Client: The surface my binder covers is a patch of helix, loop and strand, where phenylalanines and other nonpolar side chains lie beside a few charged ones. It belongs to a Pristionchus protein with a lipocalin/cytosolic fatty-acid-binding domain.

The target, possibly one domain of that protein: MSAQKFNGRFLCHSSENFEEYLKECGFGYFLRKAAVNMSVTLDIRNQGKRWTITQESTFKTISQEFELDKEFEETTADGRKFMTLVTFTPNTVQVGSPVKTIRPGRPRPAPSGPMPFCGSYREKFDIISTAFILIQRQRKIKDTDKDCLITRYLEDDDTLVIVIEYGSVTAKRIFKRIRS

The starting minibinder, 70 residues long: SRREEARHRAVARGMAKLLDVDAEEMERFLRKMREGPELDEEQRRLLREIAERHGEPPGAVLRFLRMFAD

Predicted starting complex, target first:
Amino acid sequence: MSAQKFNGRFLCHSSENFEEYLKECGFGYFLRKAAVNMSVTLDIRNQGKRWTITQESTFKTISQEFELDKEFEETTADGRKFMTLVTFTPNTVQVGSPVKTIRPGRPRPAPSGPMPFCGSYREKFDIISTAFILIQRQRKIKDTDKDCLITRYLEDDDTLVIVIEYGSVTAKRIFKRIRS
Amino acid sequence: SRREEARHRAVARGMAKLLDVDAEEMERFLRKMREGPELDEEQRRLLREIAERHGEPPGAVLRFLRMFAD
């Protein structure tokens, strides 16, 4: 049920610091610029503990199938090798702190007396909710590689956030659900 | 299949344009890369040409093609 919310297709909408991640991976200026200009779509399917994540980019489609909670040897598309563990866990995530002044679209008819909160409502509200997070831990095999942590979570029903931590670099990519 | 071969050819031509190299050379490169992990001398020469042309690290071009091209 919570895992089922991850099922679907998502188009990369924006990225933060992704070029610095590619630089940390060893790509030069030209190749980094080429990579950041590619479109990326993810197709996520899960059934029980078995997940398949398919990345469709301008020139390549990569499919990876894995079982949750079972370490496996991963070879990334660019040939790096990791011992990888993927977990799906509930976690408490503060998904928003809506601070809204709520006003009627037109003034309400005034009562005969003063109104204590007439015309404007100030509401400060922190929403703390449990969100499920798909956590991919890539443990390096070669000393020249670095451990990588990939965190995937839904910010809302249509927004998939992917955070990549590699060495001292943190990158973030925002994907929006598409209905094909 | 013929549809898959047409897609591979289109990818190869697009990648060749991106990297500023001959389209037929790129097509042969990617076909051989799909057939196995070992690189022959023609493939190594093309990697060196791309790396030198664009000022990229020696192994980065291969990793890029593996990461971003079918």
């Amino acid at each position: 049920m919570s895992a089922q919310k991850f099922n679907g297709r998502f188009l990369c909408h924006s990225s933060e610091n992704f070029e610095e991640y590619l630089k940390e991976c060893g790509f030069g200026y030209f190749l980094r610029k080429a990579a950041v200009n590619m479109s990326v779509t993810l197709d996520i399917r899960n059934q029980g503990k078995r997940w398949t994540i398919t990345q469709e980019s301008t020139f390549k489609t990569i499919s990876q199938e894995f079982e949750l909670d079972k370490e496996f040897e991963e070879t990334t598309a660019d040939g790096r090798k990791f011992m990888t563990l993927v977990t799906f866990t509930p976690n408490t995530v503060q998904v928003g702190s809506p601070v809204k002044t709520i006003r009627p679209g037109r003034p309400r008819p005034a009562p005969s007396g003063p109104m204590p909160f007439c015309g404007s409502y100030r509401e400060k509200f922190d929403i703390i909710s449990t969100a499920f997070i798909l956590i991919q831990r890539q443990r390096k095999i070669k000393d020249t590689d670095k451990d990588c942590l990939i965190t995937r979570y839904l910010e809302d029903d249509d927004t998939l956030v992917i955070v990549i931590e590699y060495g001292s670099v943190t990158a973030k990519r925002i994907f929006k659900r598409i209905r094909s | 299949s013929r549809r898959e071969e047409a897609r591979h050819r289109a990818v190869a031509r697009g990648m060749a344009k991106l990297l500023d190299v001959d389209a037929e050379e790129m097509e042969r490169f990617l076909r051989k890369m799909r057939e196995g992990p070992e690189l022959d001398e023609e493939q190594r020469r093309l990697l060196r040409e791309i790396a030198e042309r664009h000022g990229e690290p020696p192994g980065a071009v291969l990793r890029f093609l593996r990461m971003f091209a079918d």

Consultant: The structures and binding changes here are all computed, not measured. The binder's first helix lies against target F30, A34 and F59. Its third helix and the following loop meet the target's G28 to L31 stretch, while its fourth helix and tail reach target F27, M38, K60 and D78.

Client: The first round is H54M/D70G. Binder H54, in the third helix, rests on target F30. The terminal D70 forms a salt bridge with target K60 and hydrogen bonds to the backbone of F59 and T61. Is the pair predicted to make the binder stickier?

Consultant: No, less sticky in the prediction, so the starting design remains the running best. M54 still meets target F30, but G70 only grazes F59, and binder L19 loses touch with F30. Losing the tail's polar contacts is a plausible cause, though the two replacements are not separated.

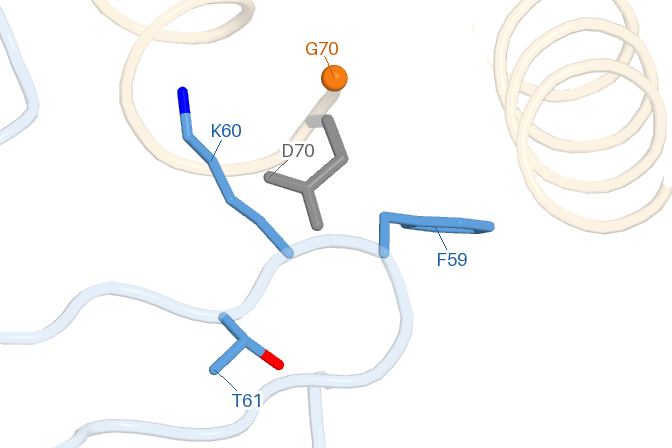
D70G is shown near target F59, K60 and T61, with the old side chain gray, the new one orange and target residues blue. In every panel, a dashed line is a polar contact in that particular model; a bond that most other predictions lack is treated as absent in the text.

Client: Binder L19, in the first helix, also leans on target F30. After L19F, is the binder expected to attach better?

Consultant: No, it is expected to attach about as before, and leucine stays. F19 reaches target F30 and L31, and binder L18 picks up F30, but the tail loses backbone hydrogen bonds to target F59 and K60. The gains and losses may cancel.

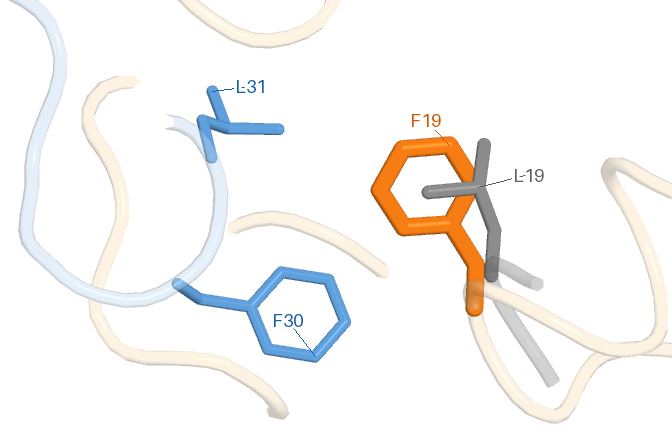
L19F is shown beside target F30 and L31.

Client: Binder F68, in the fourth helix, sits against target A35 and M38. Does F68N bring stronger predicted binding than the running best?

Consultant: Yes, stronger binding is predicted, and F68N is carried forward. N68 keeps target M38 and gives up A35. A smaller, polar side chain may be more comfortable at this end of the helix, but the contacts alone do not explain the gain.

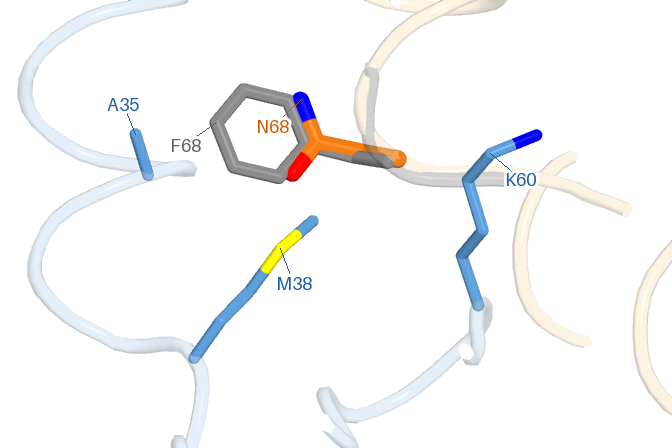
F68N is shown with target A35, M38 and K60.

Client: In the same helix, binder F64 nestles among target L31, A34, A35 and M38, while M67 touches target F27, A77 and D78. Does F64I/M67L strengthen binding in the model?

Consultant: No, modelled binding gets far weaker, and the pair is dropped. The binder has no reliable placement, so its new contacts are unknown. Both replacements remain nonpolar, which suggests that shape matters, although neither can be blamed alone.

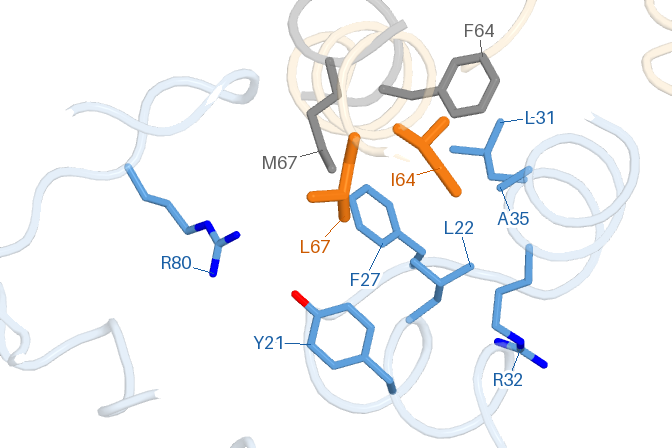
F64I/M67L is shown among target residues including F27, L31, A35 and R80.

Client: Binder A60, also in the fourth helix, lies against target F27 in the running best. Is A60R predicted to be an improvement?

Consultant: No, a large predicted step backward, with no trustworthy arrangement of the complex. A long, charged arginine probably cannot fit where a methyl group meets the aromatic ring.

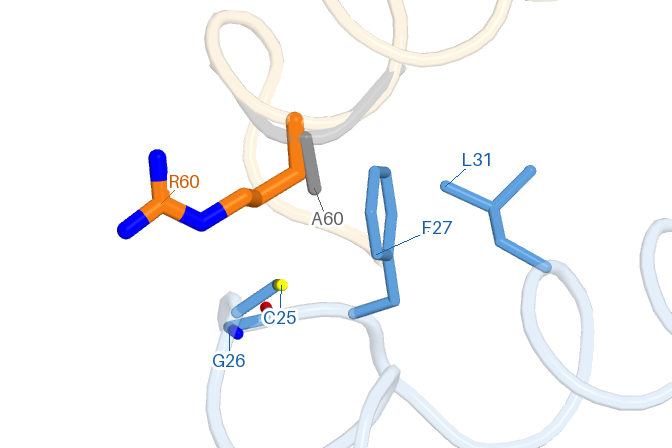
A60R is shown near target C25, G26, F27 and L31.

Client: Further along that helix, binder R66 touches target D78 and hydrogen bonds through its backbone to K60, while binder N68 contacts target M38. How does R66P/N68F change predicted affinity?

Consultant: It probably lowers it sharply, by the prediction. P66 keeps the bond to target K60 but leaves D78, and F68 touches target A35, M38 and S57. Binder D70 loses its salt bridge to target K60 and its backbone bond to F59. Proline may distort the helix and shift the tail, but this round also undoes the helpful F68N.

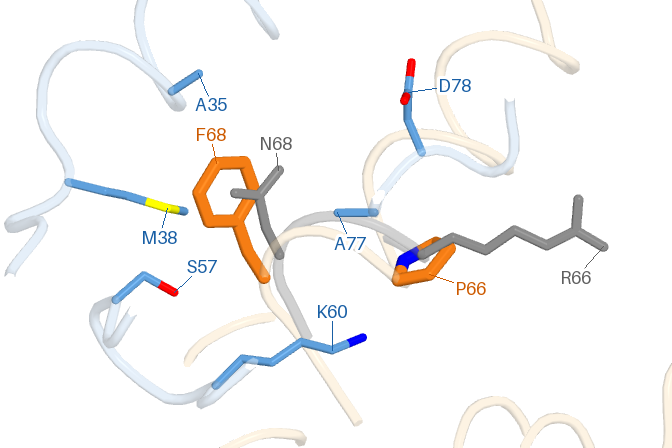
R66P/N68F is shown with target A35, M38, S57, K60 and D78.

Client: F64L changes only the binder ring that sits among target L31, A34, A35 and M38. Should that make the binder stickier?

Consultant: No, it is computed to be far less sticky, and its position on the target becomes uncertain. Leucine presumably cannot fill this nonpolar patch as the broad phenylalanine ring does, which would also fit the earlier round with isoleucine.

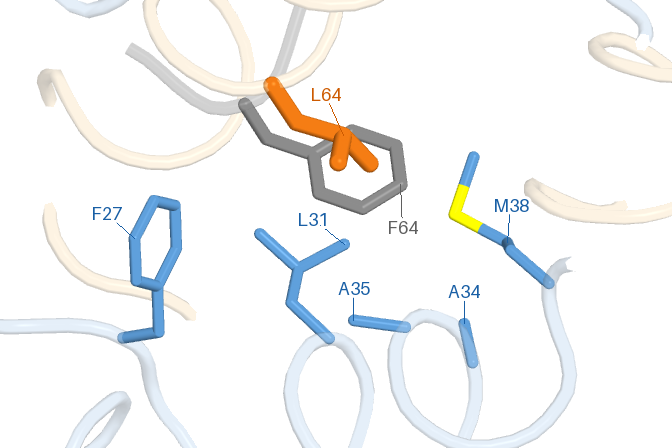
F64L is shown among target F27, L31, A34, A35 and M38.

Client: With A60L replacing the binder alanine that meets target F27, does the modelled binder attach better?

Consultant: No, it attaches much less well in the model. L60 contacts target G26 in place of F27. Since leucine is uncharged, bulk looks like the problem it shares with arginine.

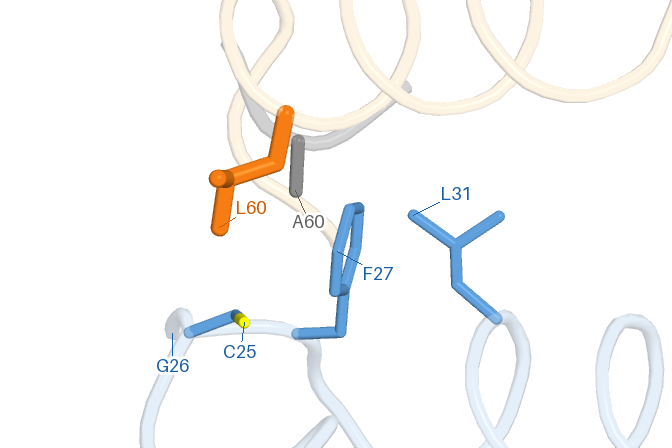
A60L is shown beside target C25, G26, F27 and L31.

Client: Binder R63, in the fourth helix, lies on target F27, forms a salt bridge with D78 and hydrogen bonds to the backbone of C25. It is also near the like charge of target R80. Does R63W bring stronger predicted binding?

Consultant: No, predicted binding weakens greatly, and no dependable bound structure emerges. Tryptophan removes the possible repulsion but cannot form the salt bridge, and its rigid rings may suit this space poorly.

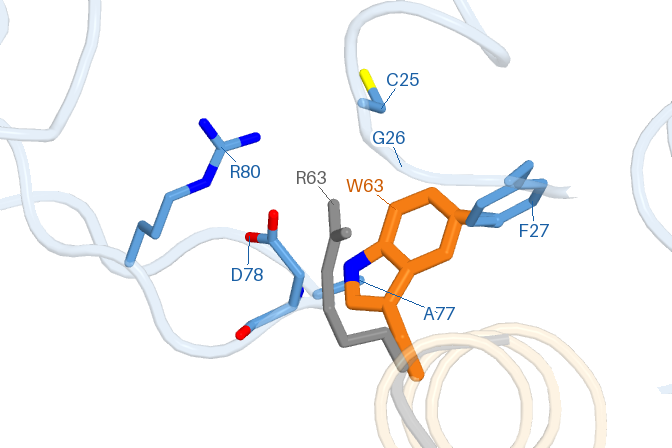
R63W is shown with target C25, F27, D78 and R80.

Client: A60S adds just a hydroxyl to the binder alanine against target F27. Is it predicted to strengthen binding?

Consultant: No, predicted binding gets weaker, though less drastically than with arginine or leucine. S60 still touches target F27, but binder L19 and E56 no longer rest against target F30, and E56 loses its hydrogen bond to Y29. Even a small polar addition seems to unsettle this close fit, so alanine stays.

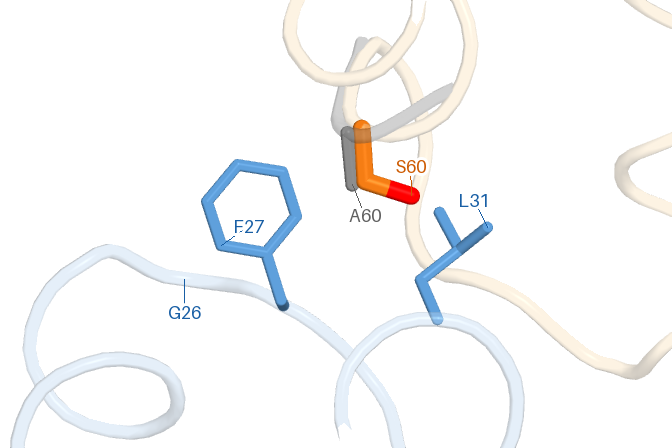
A60S is shown near target G26, F27 and L31.

Client: R66M/N68F revisits binder R66, by target K60 and D78, and binder N68, by target M38. Is this variant predicted to improve on the running best?

Consultant: No, it is predicted to be roughly equal and is not kept. M66 retains the backbone bond to target K60 and the contact with D78, and F68 touches target A35 and M38. Only position 66 differs from R66P/N68F, which points to proline as the trouble there. Methionine might be offsetting a cost of F68, but the contacts do not settle that.

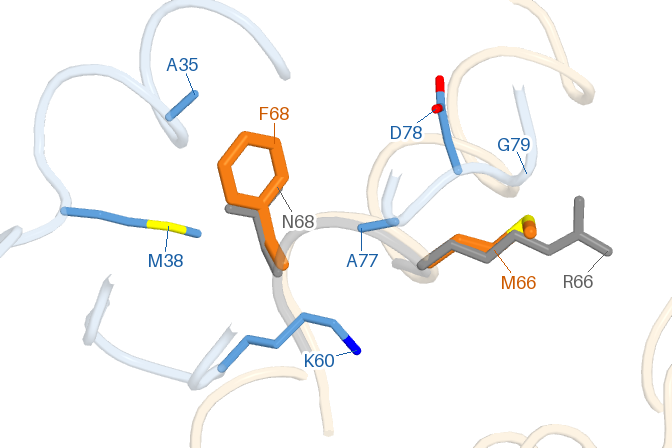
R66M/N68F is shown with target A35, M38, K60 and D78.

Client: Binder G14, in the first helix, only brushes target F59. How does G14A change the expected affinity?

Consultant: It probably lowers it, according to the prediction. A14 now presses on target F59, but binder D70 loses its backbone bond to F59 and its salt bridge with K60. The added methyl may crowd the target loop where the binder's tail attaches.

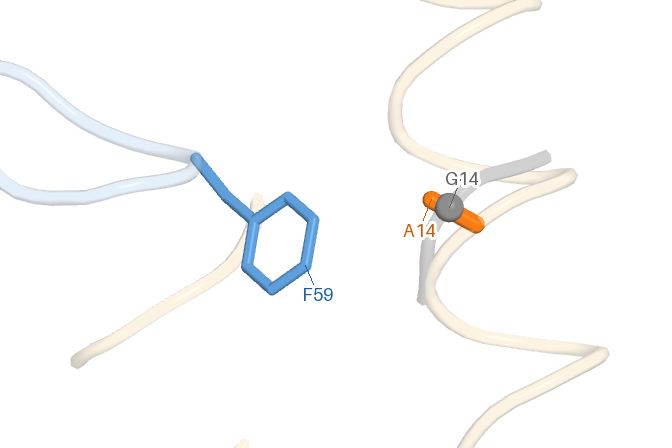
G14A is shown next to target F59.

Client: Binder E56, in the loop before the fourth helix, hydrogen bonds to the backbone of target G28, Y29, F30 and L31. Does E56N/A60Y, which also replaces the alanine against target F27, make the modelled binder stickier?

Consultant: No, far less sticky in the model, with no clear docking position. Glutamate suits the exposed backbone NH groups at the start of a helix, and the shorter, neutral asparagine may serve them poorly. However, tyrosine's bulk at position 60 could explain the loss by itself.

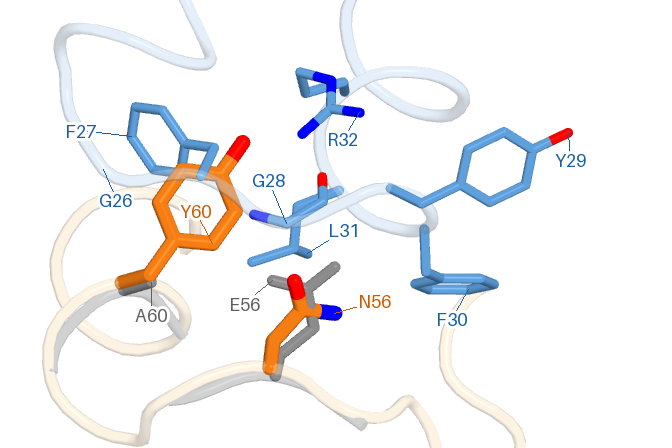
E56N/A60Y is overlaid on the earlier design's pose, near target G26 through R32.

Client: E56Y/A60L replaces the same binder residues, facing that target backbone and F27. Is the binder expected to attach better?

Consultant: No, it is expected to attach far less well, and it cannot be placed with confidence. Tyrosine lacks the carboxylate, but A60L alone already carries a large predicted penalty, so this says little about position 56.

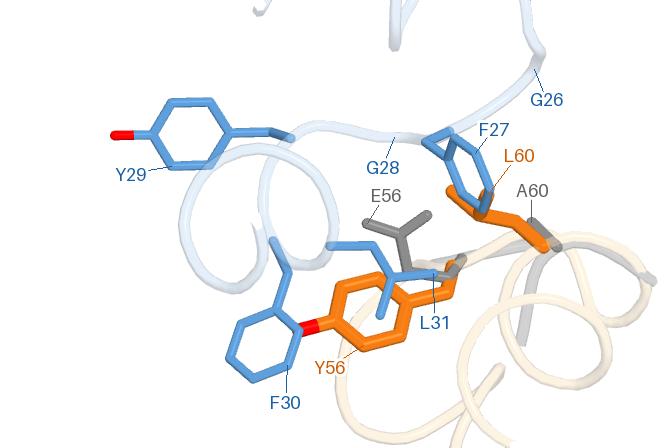
E56Y/A60L is overlaid on the earlier design's pose, near target G26 through L31.

Client: R63H replaces the binder arginine that links target C25, F27 and D78. Does it bring stronger computed binding than the running best?

Consultant: No, computed binding weakens greatly. H63 still touches target F27 and hydrogen bonds to D78, but the salt bridge and the bond to C25 are gone. Together with the tryptophan result, this suggests that the site rewards arginine's reach and positive charge.

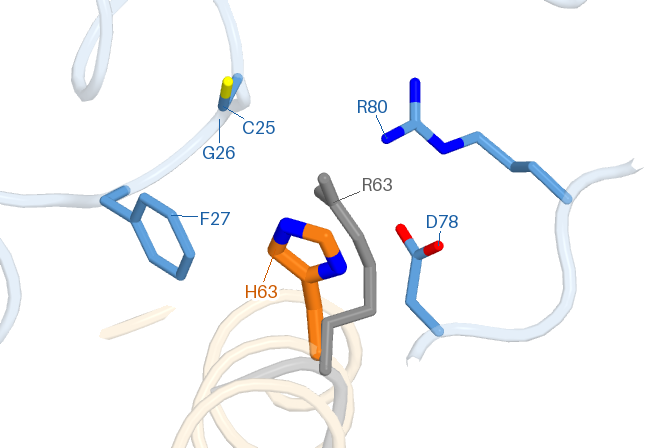
R63H is shown with target C25, F27, D78 and R80.

Client: Binder E35, in the second helix, has no lasting contact with the target, while binder R66 meets target K60 and D78. Is E35A/R66Q predicted to strengthen binding?

Consultant: Yes, it strengthens predicted binding and becomes the running best. Binder A35 makes no steady contact either, and Q66 keeps the backbone bond to target K60 and the contact with D78. Binder M67 loses touch with target A77. These contacts do not explain the gain, and neither replacement can take the credit alone.

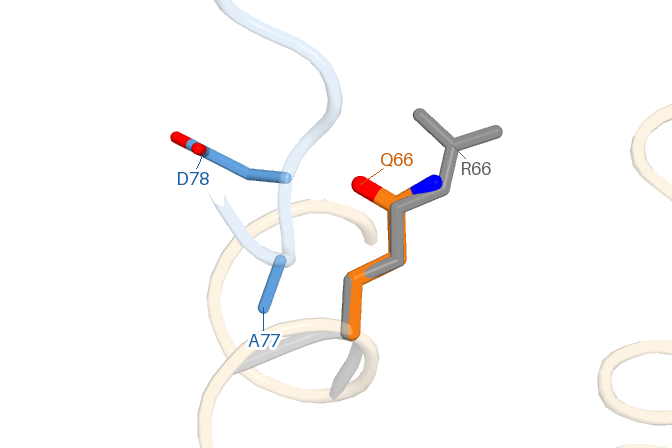
R66Q is shown beside target A77 and D78.

Client: On that design, E56L/N68D replaces the binder glutamate holding the target's G28 to L31 backbone and the asparagine touching target M38. Is it a predicted improvement?

Consultant: No, a large step backward in the prediction, leaving no credible bound arrangement, so it is dropped. Leucine's side chain cannot accept hydrogen bonds, and aspartate would put a charge beside the target's nonpolar M38. Either or both could be responsible.

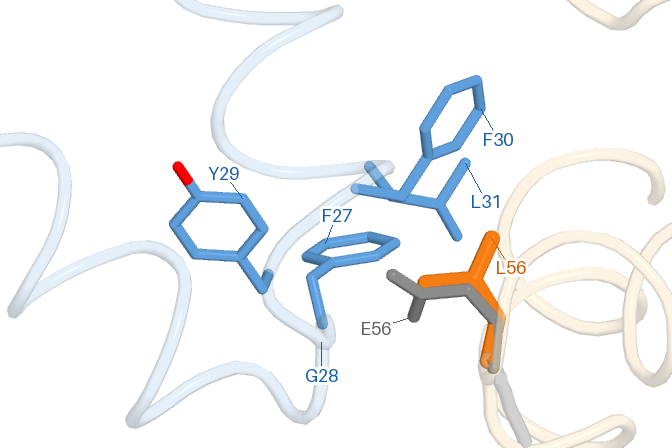
E56L is overlaid on the earlier design's pose, near target F27 through L31.

Client: Which design comes out best overall?

Consultant: The one carrying E35A/R66Q/F68N. It is predicted to bind better than the start, and its interface is modelled with confidence.

Its sequence: SRREEARHRAVARGMAKLLDVDAEEMERFLRKMRAGPELDEEQRRLLREIAERHGEPPGAVLRFLQMNAD

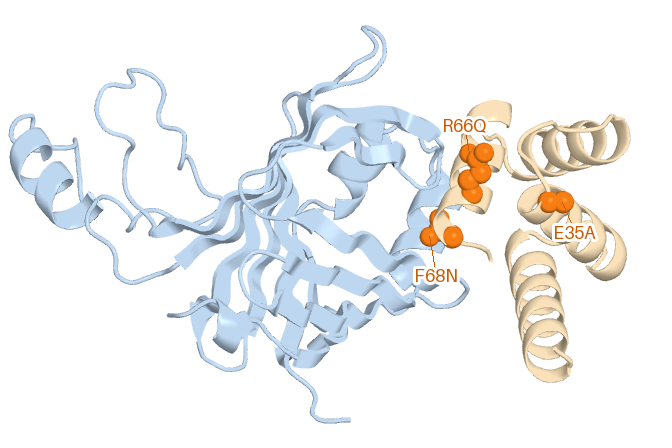
The whole final complex is shown with the target pale blue, the binder pale orange and side chains that differ from the start as orange spheres.

Client: What does this target want from a binder?

Consultant: The predictions favor an interface built around the binder's fourth helix. That means a small alanine at 60 against target F27, an arginine at 63 reaching target C25 and D78, and a phenylalanine at 64 covering target L31, A34, A35 and M38. Glutamate at binder position 56 appears well matched to the target backbone from G28 to L31, and aspartate at 70 to target K60. Those two, like binder H54 and M67, are only replaced in pairs, so the case for them is less direct.

The favored design also has asparagine at 68, which beats phenylalanine as a single replacement, and glutamine at 66 together with alanine at 35. The predictions argue against enlarging binder positions 14 or 60, shrinking 64, trading the arginine at 63 for a ring, or putting proline at 66. Extra nonpolar contact from the first helix brings no predicted gain where it comes at the cost of the tail's polar bonds to target F59 and K60.